The target is an FHA domain-containing protein from Nocardia.

Target sequence: MACSSPAPTMTAPPTIVAAAEGNSNVPPVEESANRTAWVAIVTADREFYERVRARKGPDADRVEFPDYYPQRRIGLQGTDFLIGKRSVSQGVYPDIDLGIPPVDIGVSRSHARIHLDGDTVTVTDLGSTNGTSLNGSDDLIPPHTPIPLHPDDRIHVGGWTTITVTRGAPGDG

Starting minibinder sequence: QPISPENQRKIRALKKTLRELEKATRKLEKVSKRAESEEGFAEALDIIERIFDLIYFIFDIIKALLQ

All structures and binding effects described here are computational predictions, and none comes from experiment.

The first mutant is K23E/A42L. On the binder, K23 in helix 1 makes no lasting contact with the target, while A42 in helix 2 rests against target S89. Predicted affinity goes up, and the mutant becomes the parent. L42 still meets S89, and E23 stays out of contact. The larger leucine may cover this loop more fully, although the two swaps cannot be credited separately.

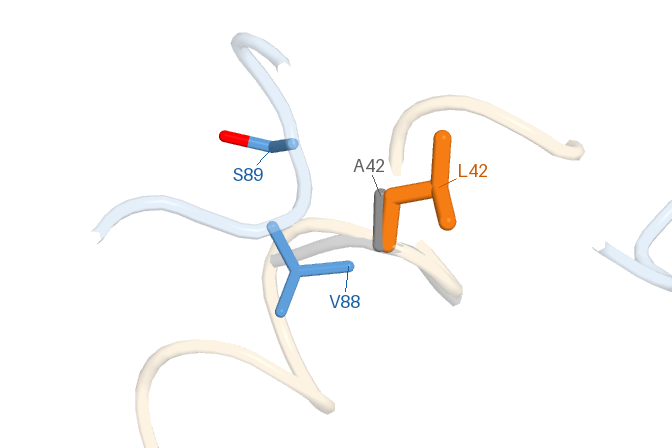
A42L beside target V88 and S89, with the old side chain in gray, the new one in orange and target residues in blue. Each close-up shows one of several predicted models, with close polar atoms joined by dashes; the text counts only contacts that most of the models share.

E38K/D46H alters two sites in helix 2. E38 lies off the interface, whereas D46 nestles against target S87, V88 and S89, hydrogen bonding to both serines and to the backbone of V88 and S89. Modelled binding is far weaker than the parent's. Neither new residue engages the target, and binder L42 loses S89. A bulky imidazole probably cannot replace a small carboxylate that accepts several hydrogen bonds at once.

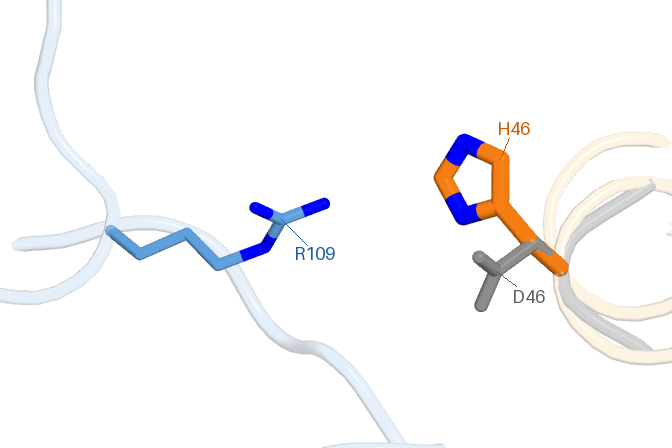
D46H near target R109, with the old binder overlaid on the new pose.

In D53N/D60Q, two helix 2 acids become amides. D53 forms a salt bridge with target R86 and lies against P101, while D60 grazes target Y68 and P70. Carrying these swaps, the binder improves in predicted binding and becomes the new parent. N53 keeps P101 but gives up the salt bridge, Q60 remains peripheral, and binder F57 gains contact with P70. Neutral amides may cost less to bury beside prolines than charged groups, but neither swap is tested alone.

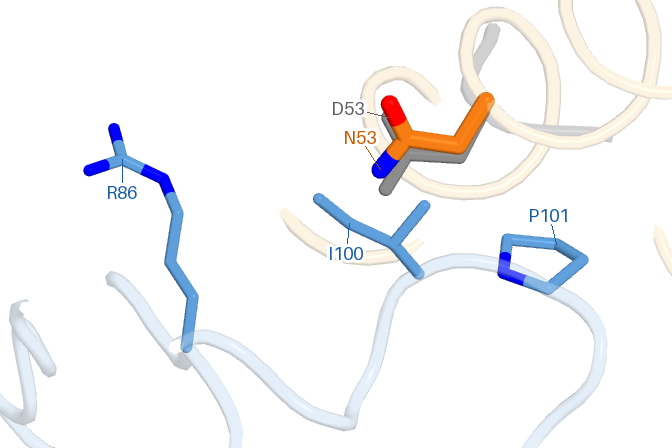
D53N with target R86, I100 and P101.

D46E/L54I lengthens the acid that holds the target's S87–S89 loop and replaces L54, which leans on target P101. With these swaps, recognition of the target is expected to deteriorate. E46 retains only a hydrogen bond to S89, I54 scarcely reaches P101, and binder L42 loses S89. The extra methylene probably misplaces the carboxylate, and the branched isoleucine may add to the loss.

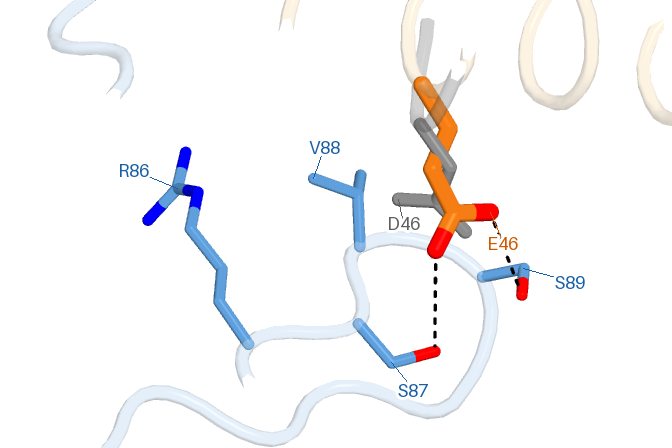
D46E with target R86, S87, V88 and S89.

Q8R/E49I changes Q8, a helix 1 residue outside the interface, and E49 in helix 2, which lies along target R86 and forms a salt bridge with it. The mutant is predicted to bind about as well as the parent and is not kept. R8 makes no contact, and I49 only brushes target R86 and V88. The salt bridge thus appears dispensable, perhaps because water competes for both charges.

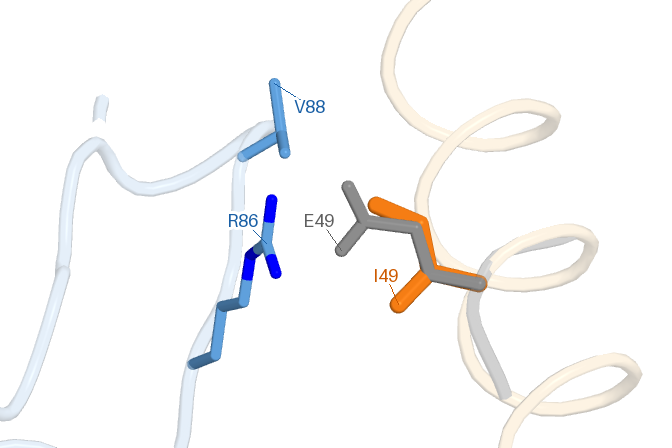
E49I with target R86 and V88.

R9I/K10V replaces neighbouring helix 1 residues, R9 against target D67 and K10 against target Y68. Under these swaps, computed binding is worse. I9 still touches D67, but V10 loses Y68, and a new salt bridge from binder K16 to target E64 does not make up the difference. Valine is probably too short to reach the ring, and isoleucine removes a positive charge near an acid.

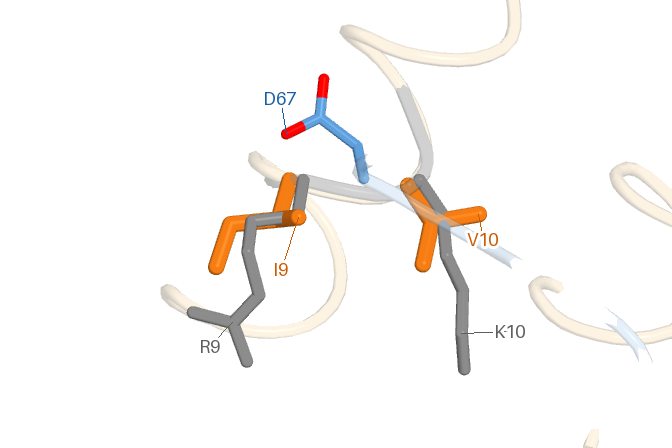
R9I and K10V near target D67, with the old binder overlaid on the new pose.

K10R/E38P exchanges the lysine on target Y68 for arginine and puts proline at the non-contacting position 38. Predicted affinity stays about the same, so the parent is retained. R10 preserves the Y68 contact, and P38 stays clear of the target. Either long, basic side chain seems to serve at position 10, and proline is probably tolerated at 38 because helix 2 is only beginning there.

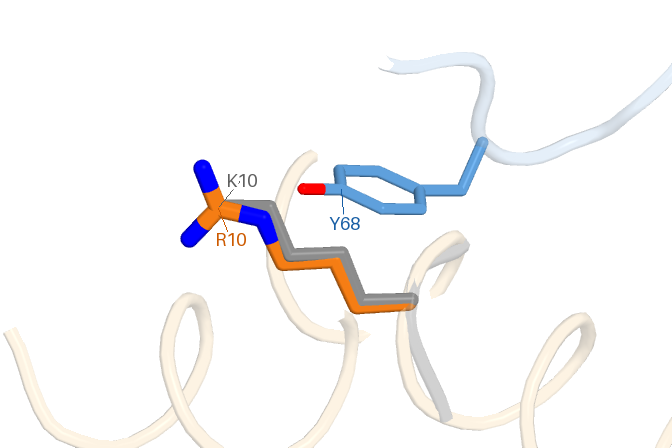
K10R with target Y68.

F57L/A64G shrinks two helix 2 residues. F57 sits among target Y68, P70, P101 and P102, and A64 touches Y68. Binding is modelled as weaker than the parent's. L57 reaches the same partners and binder Q60 settles against P70, but G64 loses Y68. Leucine may fit the target's rings less well than a flat aromatic does, and glycine may also loosen the helix.

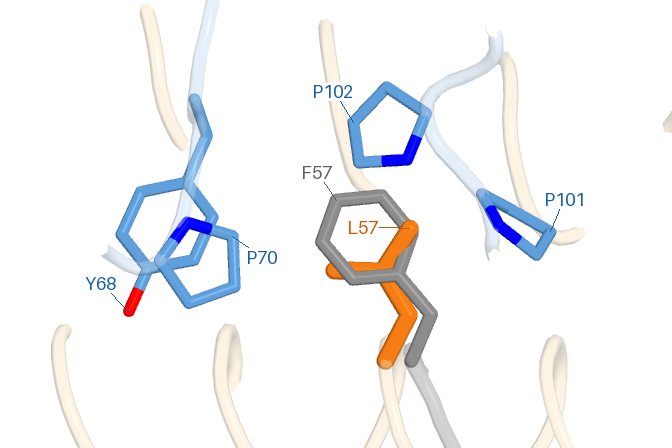
F57L with target Y68, P70, P101 and P102.

Q8R/F57Y pairs the swap at non-contacting Q8 with a hydroxyl on the ring that sits among the target's Y68 and prolines. The binder is essentially unchanged in predicted binding, and the parent stands. Y57 keeps the phenylalanine's contacts and adds a hydrogen bond to the Y68 backbone, while binder Q60 moves against P70. The new bond may only repay the cost of taking the hydroxyl out of water.

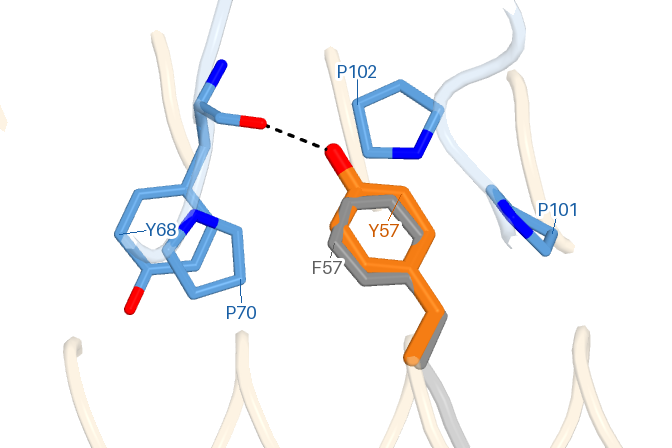
F57Y with target Y68, P70, P101 and P102.

E43Y/L54Y introduces tyrosines in helix 2 at E43, which skims target S89, and at L54, which rests on target P101. Recognition is expected to continue much as before, and neither swap is carried forward. Y43 remains marginal, and Y54 keeps P101. The larger rings find no new partners, which suggests that both sites have spare room but little more to offer.

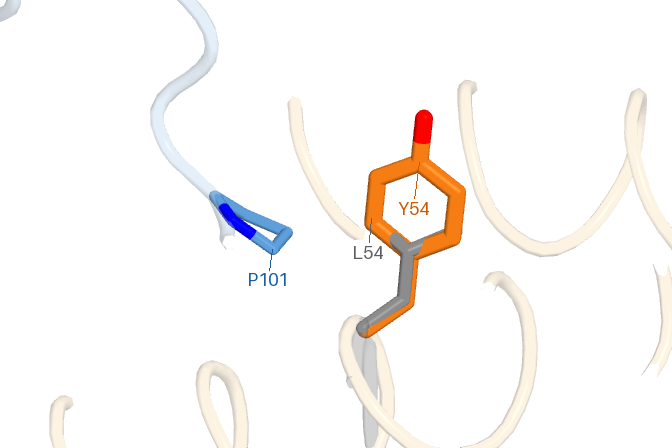
L54Y with target P101.

E36D/S37T falls in the loop between the binder's helices, where neither residue engages the target. This mutant is no different from the parent in computed binding and is set aside. D36 and T37 also make no contact, as is reasonable for conservative swaps away from the interface.

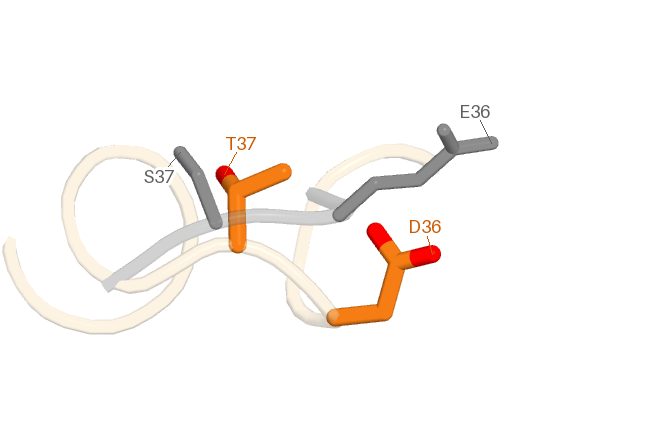
E36D and S37T, with no target residue close enough to be drawn.

K10R/F57P changes the lysine beside target Y68 and the phenylalanine that spans target Y68, P70, P101 and P102. Predicted binding is far worse. The binder cannot be placed reliably on the target, so no new contacts can be assigned. Because K10R is tolerated in an earlier mutant, the proline is the likely cause: it removes the aromatic ring and interrupts backbone hydrogen bonding within helix 2.

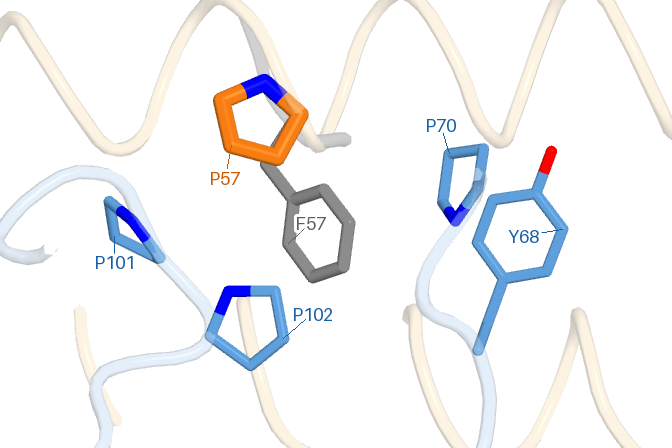
F57P with target Y68, P70, P101 and P102.

E43Y/Q60E alters two fringe residues, E43 near target S89 and Q60 near target Y68 and P70. Predicted affinity holds roughly level, and the parent is kept. Both new side chains make the same glancing contacts as the old. Restoring an acid at position 60 has no evident cost, which hints, without proving, that the earlier D53N/D60Q gain does not come from removing that charge.

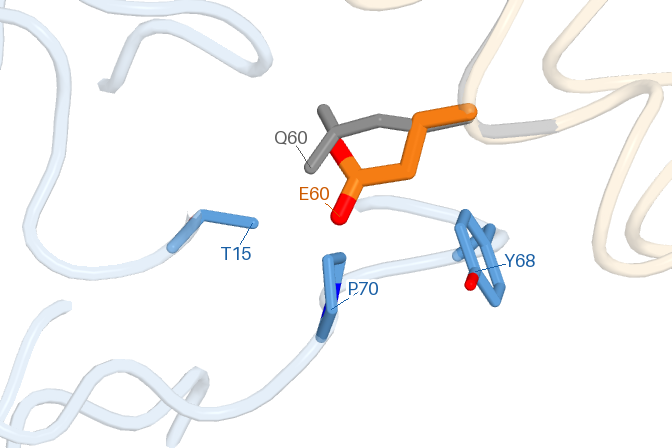
Q60E with target T15, Y68 and P70, with the old binder overlaid on the new pose.

R12E/D46E reverses the charge of R12, a helix 1 residue salt-bridged to target D67, and extends D46 at the target's S87–S89 loop. Modelled binding is weaker than the parent's. E12 touches D67 without the salt bridge, although binder K16 now pairs with target E64 and D67. E46 bonds to S89 and the V88 and S89 backbone but loses S87, and binder L42 again leaves S89. An acid facing D67 and an overlong side chain at 46 could both contribute.

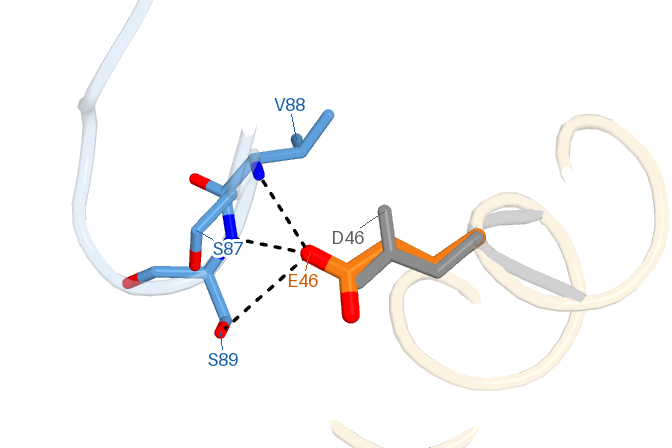
D46E with target S87, V88 and S89, with the old binder overlaid on the new pose.

R12K/E49R changes two salt-bridging residues, R12 opposite target D67 and E49 opposite target R86. Carrying these swaps, the binder is impaired in predicted binding. K12 preserves its salt bridge, whereas R49 brings a positive charge close to R86. Since isoleucine is tolerated at 49, repulsion is a likelier explanation than the missing salt bridge.

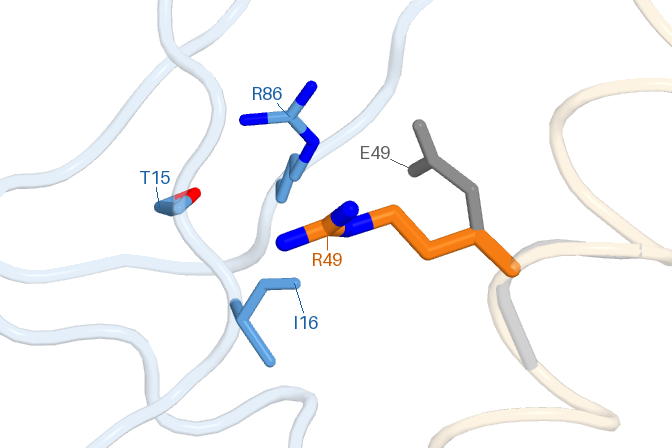
E49R with target T15, I16 and R86, with the old binder overlaid on the new pose.

E49Q/F57M neutralizes the partner of target R86 and replaces the ring lying among the target's Y68 and prolines. With these swaps, recognition is expected to decline. Q49 still lies along R86 and hydrogen bonds to it, while M57 keeps the prolines but loses Y68. Given the tolerance of E49I, the loss of the aromatic ring is the more probable cause.

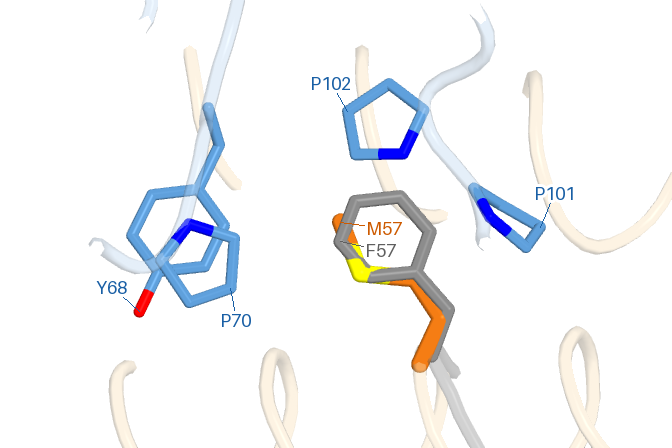
F57M with target Y68, P70, P101 and P102.

D46Y/N53W places large aromatics at D46, which binds the target's S87–S89 loop, and N53, which contacts target P101. The mutant is predicted to be a far weaker binder than the parent. The pose shifts, Y46 makes no stable contact, and binder L42 loses S89. W53 reaches target T11, I100 and P101, and binder Q60 meets P70. These contacts probably cannot offset the lost aspartate hydrogen bonds, and the tryptophan's bulk may itself displace the binder.

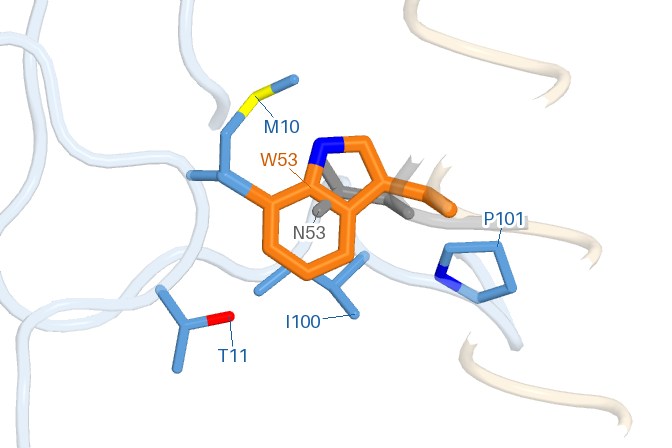
N53W with target M10, T11, I100 and P101.

The best design overall is the starting binder with K23E/A42L/D53N/D60Q. It is predicted to bind better than the start, and its interface is modelled with confidence.

Final sequence: QPISPENQRKIRALKKTLRELEEATRKLEKVSKRAESEEGFLEALDIIERIFNLIYFIFQIIKALLQ

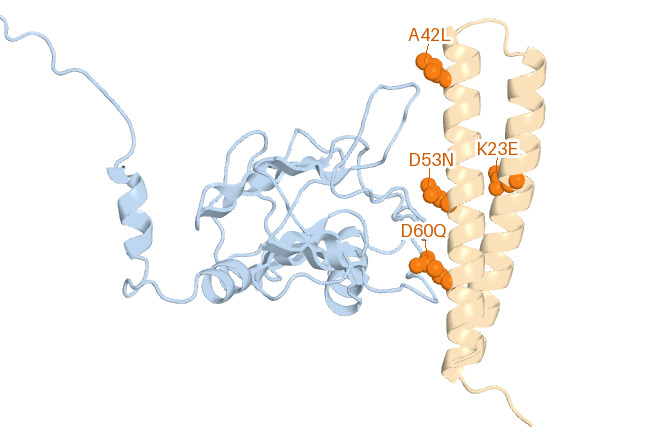
The final complex, with the target in pale blue, the binder in pale orange and side chains that differ from the start as orange spheres.

The predictions favor a binder that holds the target's loops at two main points along helix 2. One is aspartate at 46, hydrogen bonded to target S87–S89; every mutant with glutamate, histidine or tyrosine there fares worse. The other is phenylalanine or tyrosine at 57, set among target Y68, P70, P101 and P102; mutants with leucine, methionine and especially proline lose ground. Around these, the models favor leucine at 42 against S89, asparagine at 53 and leucine or tyrosine at 54 against P101, and retaining I61 and A64 beside Y68. On helix 1, they favor long, basic side chains at 9, 10 and 12, facing target D67 and Y68. Binder positions 8, 36–38, 43 and 60 appear permissive, and 49 need not be acidic. A positive charge facing target R86, an acid facing target D67, and glycine or proline within the binding stretch of helix 2 are best avoided, bearing in mind that each of these preferences is inferred from paired swaps.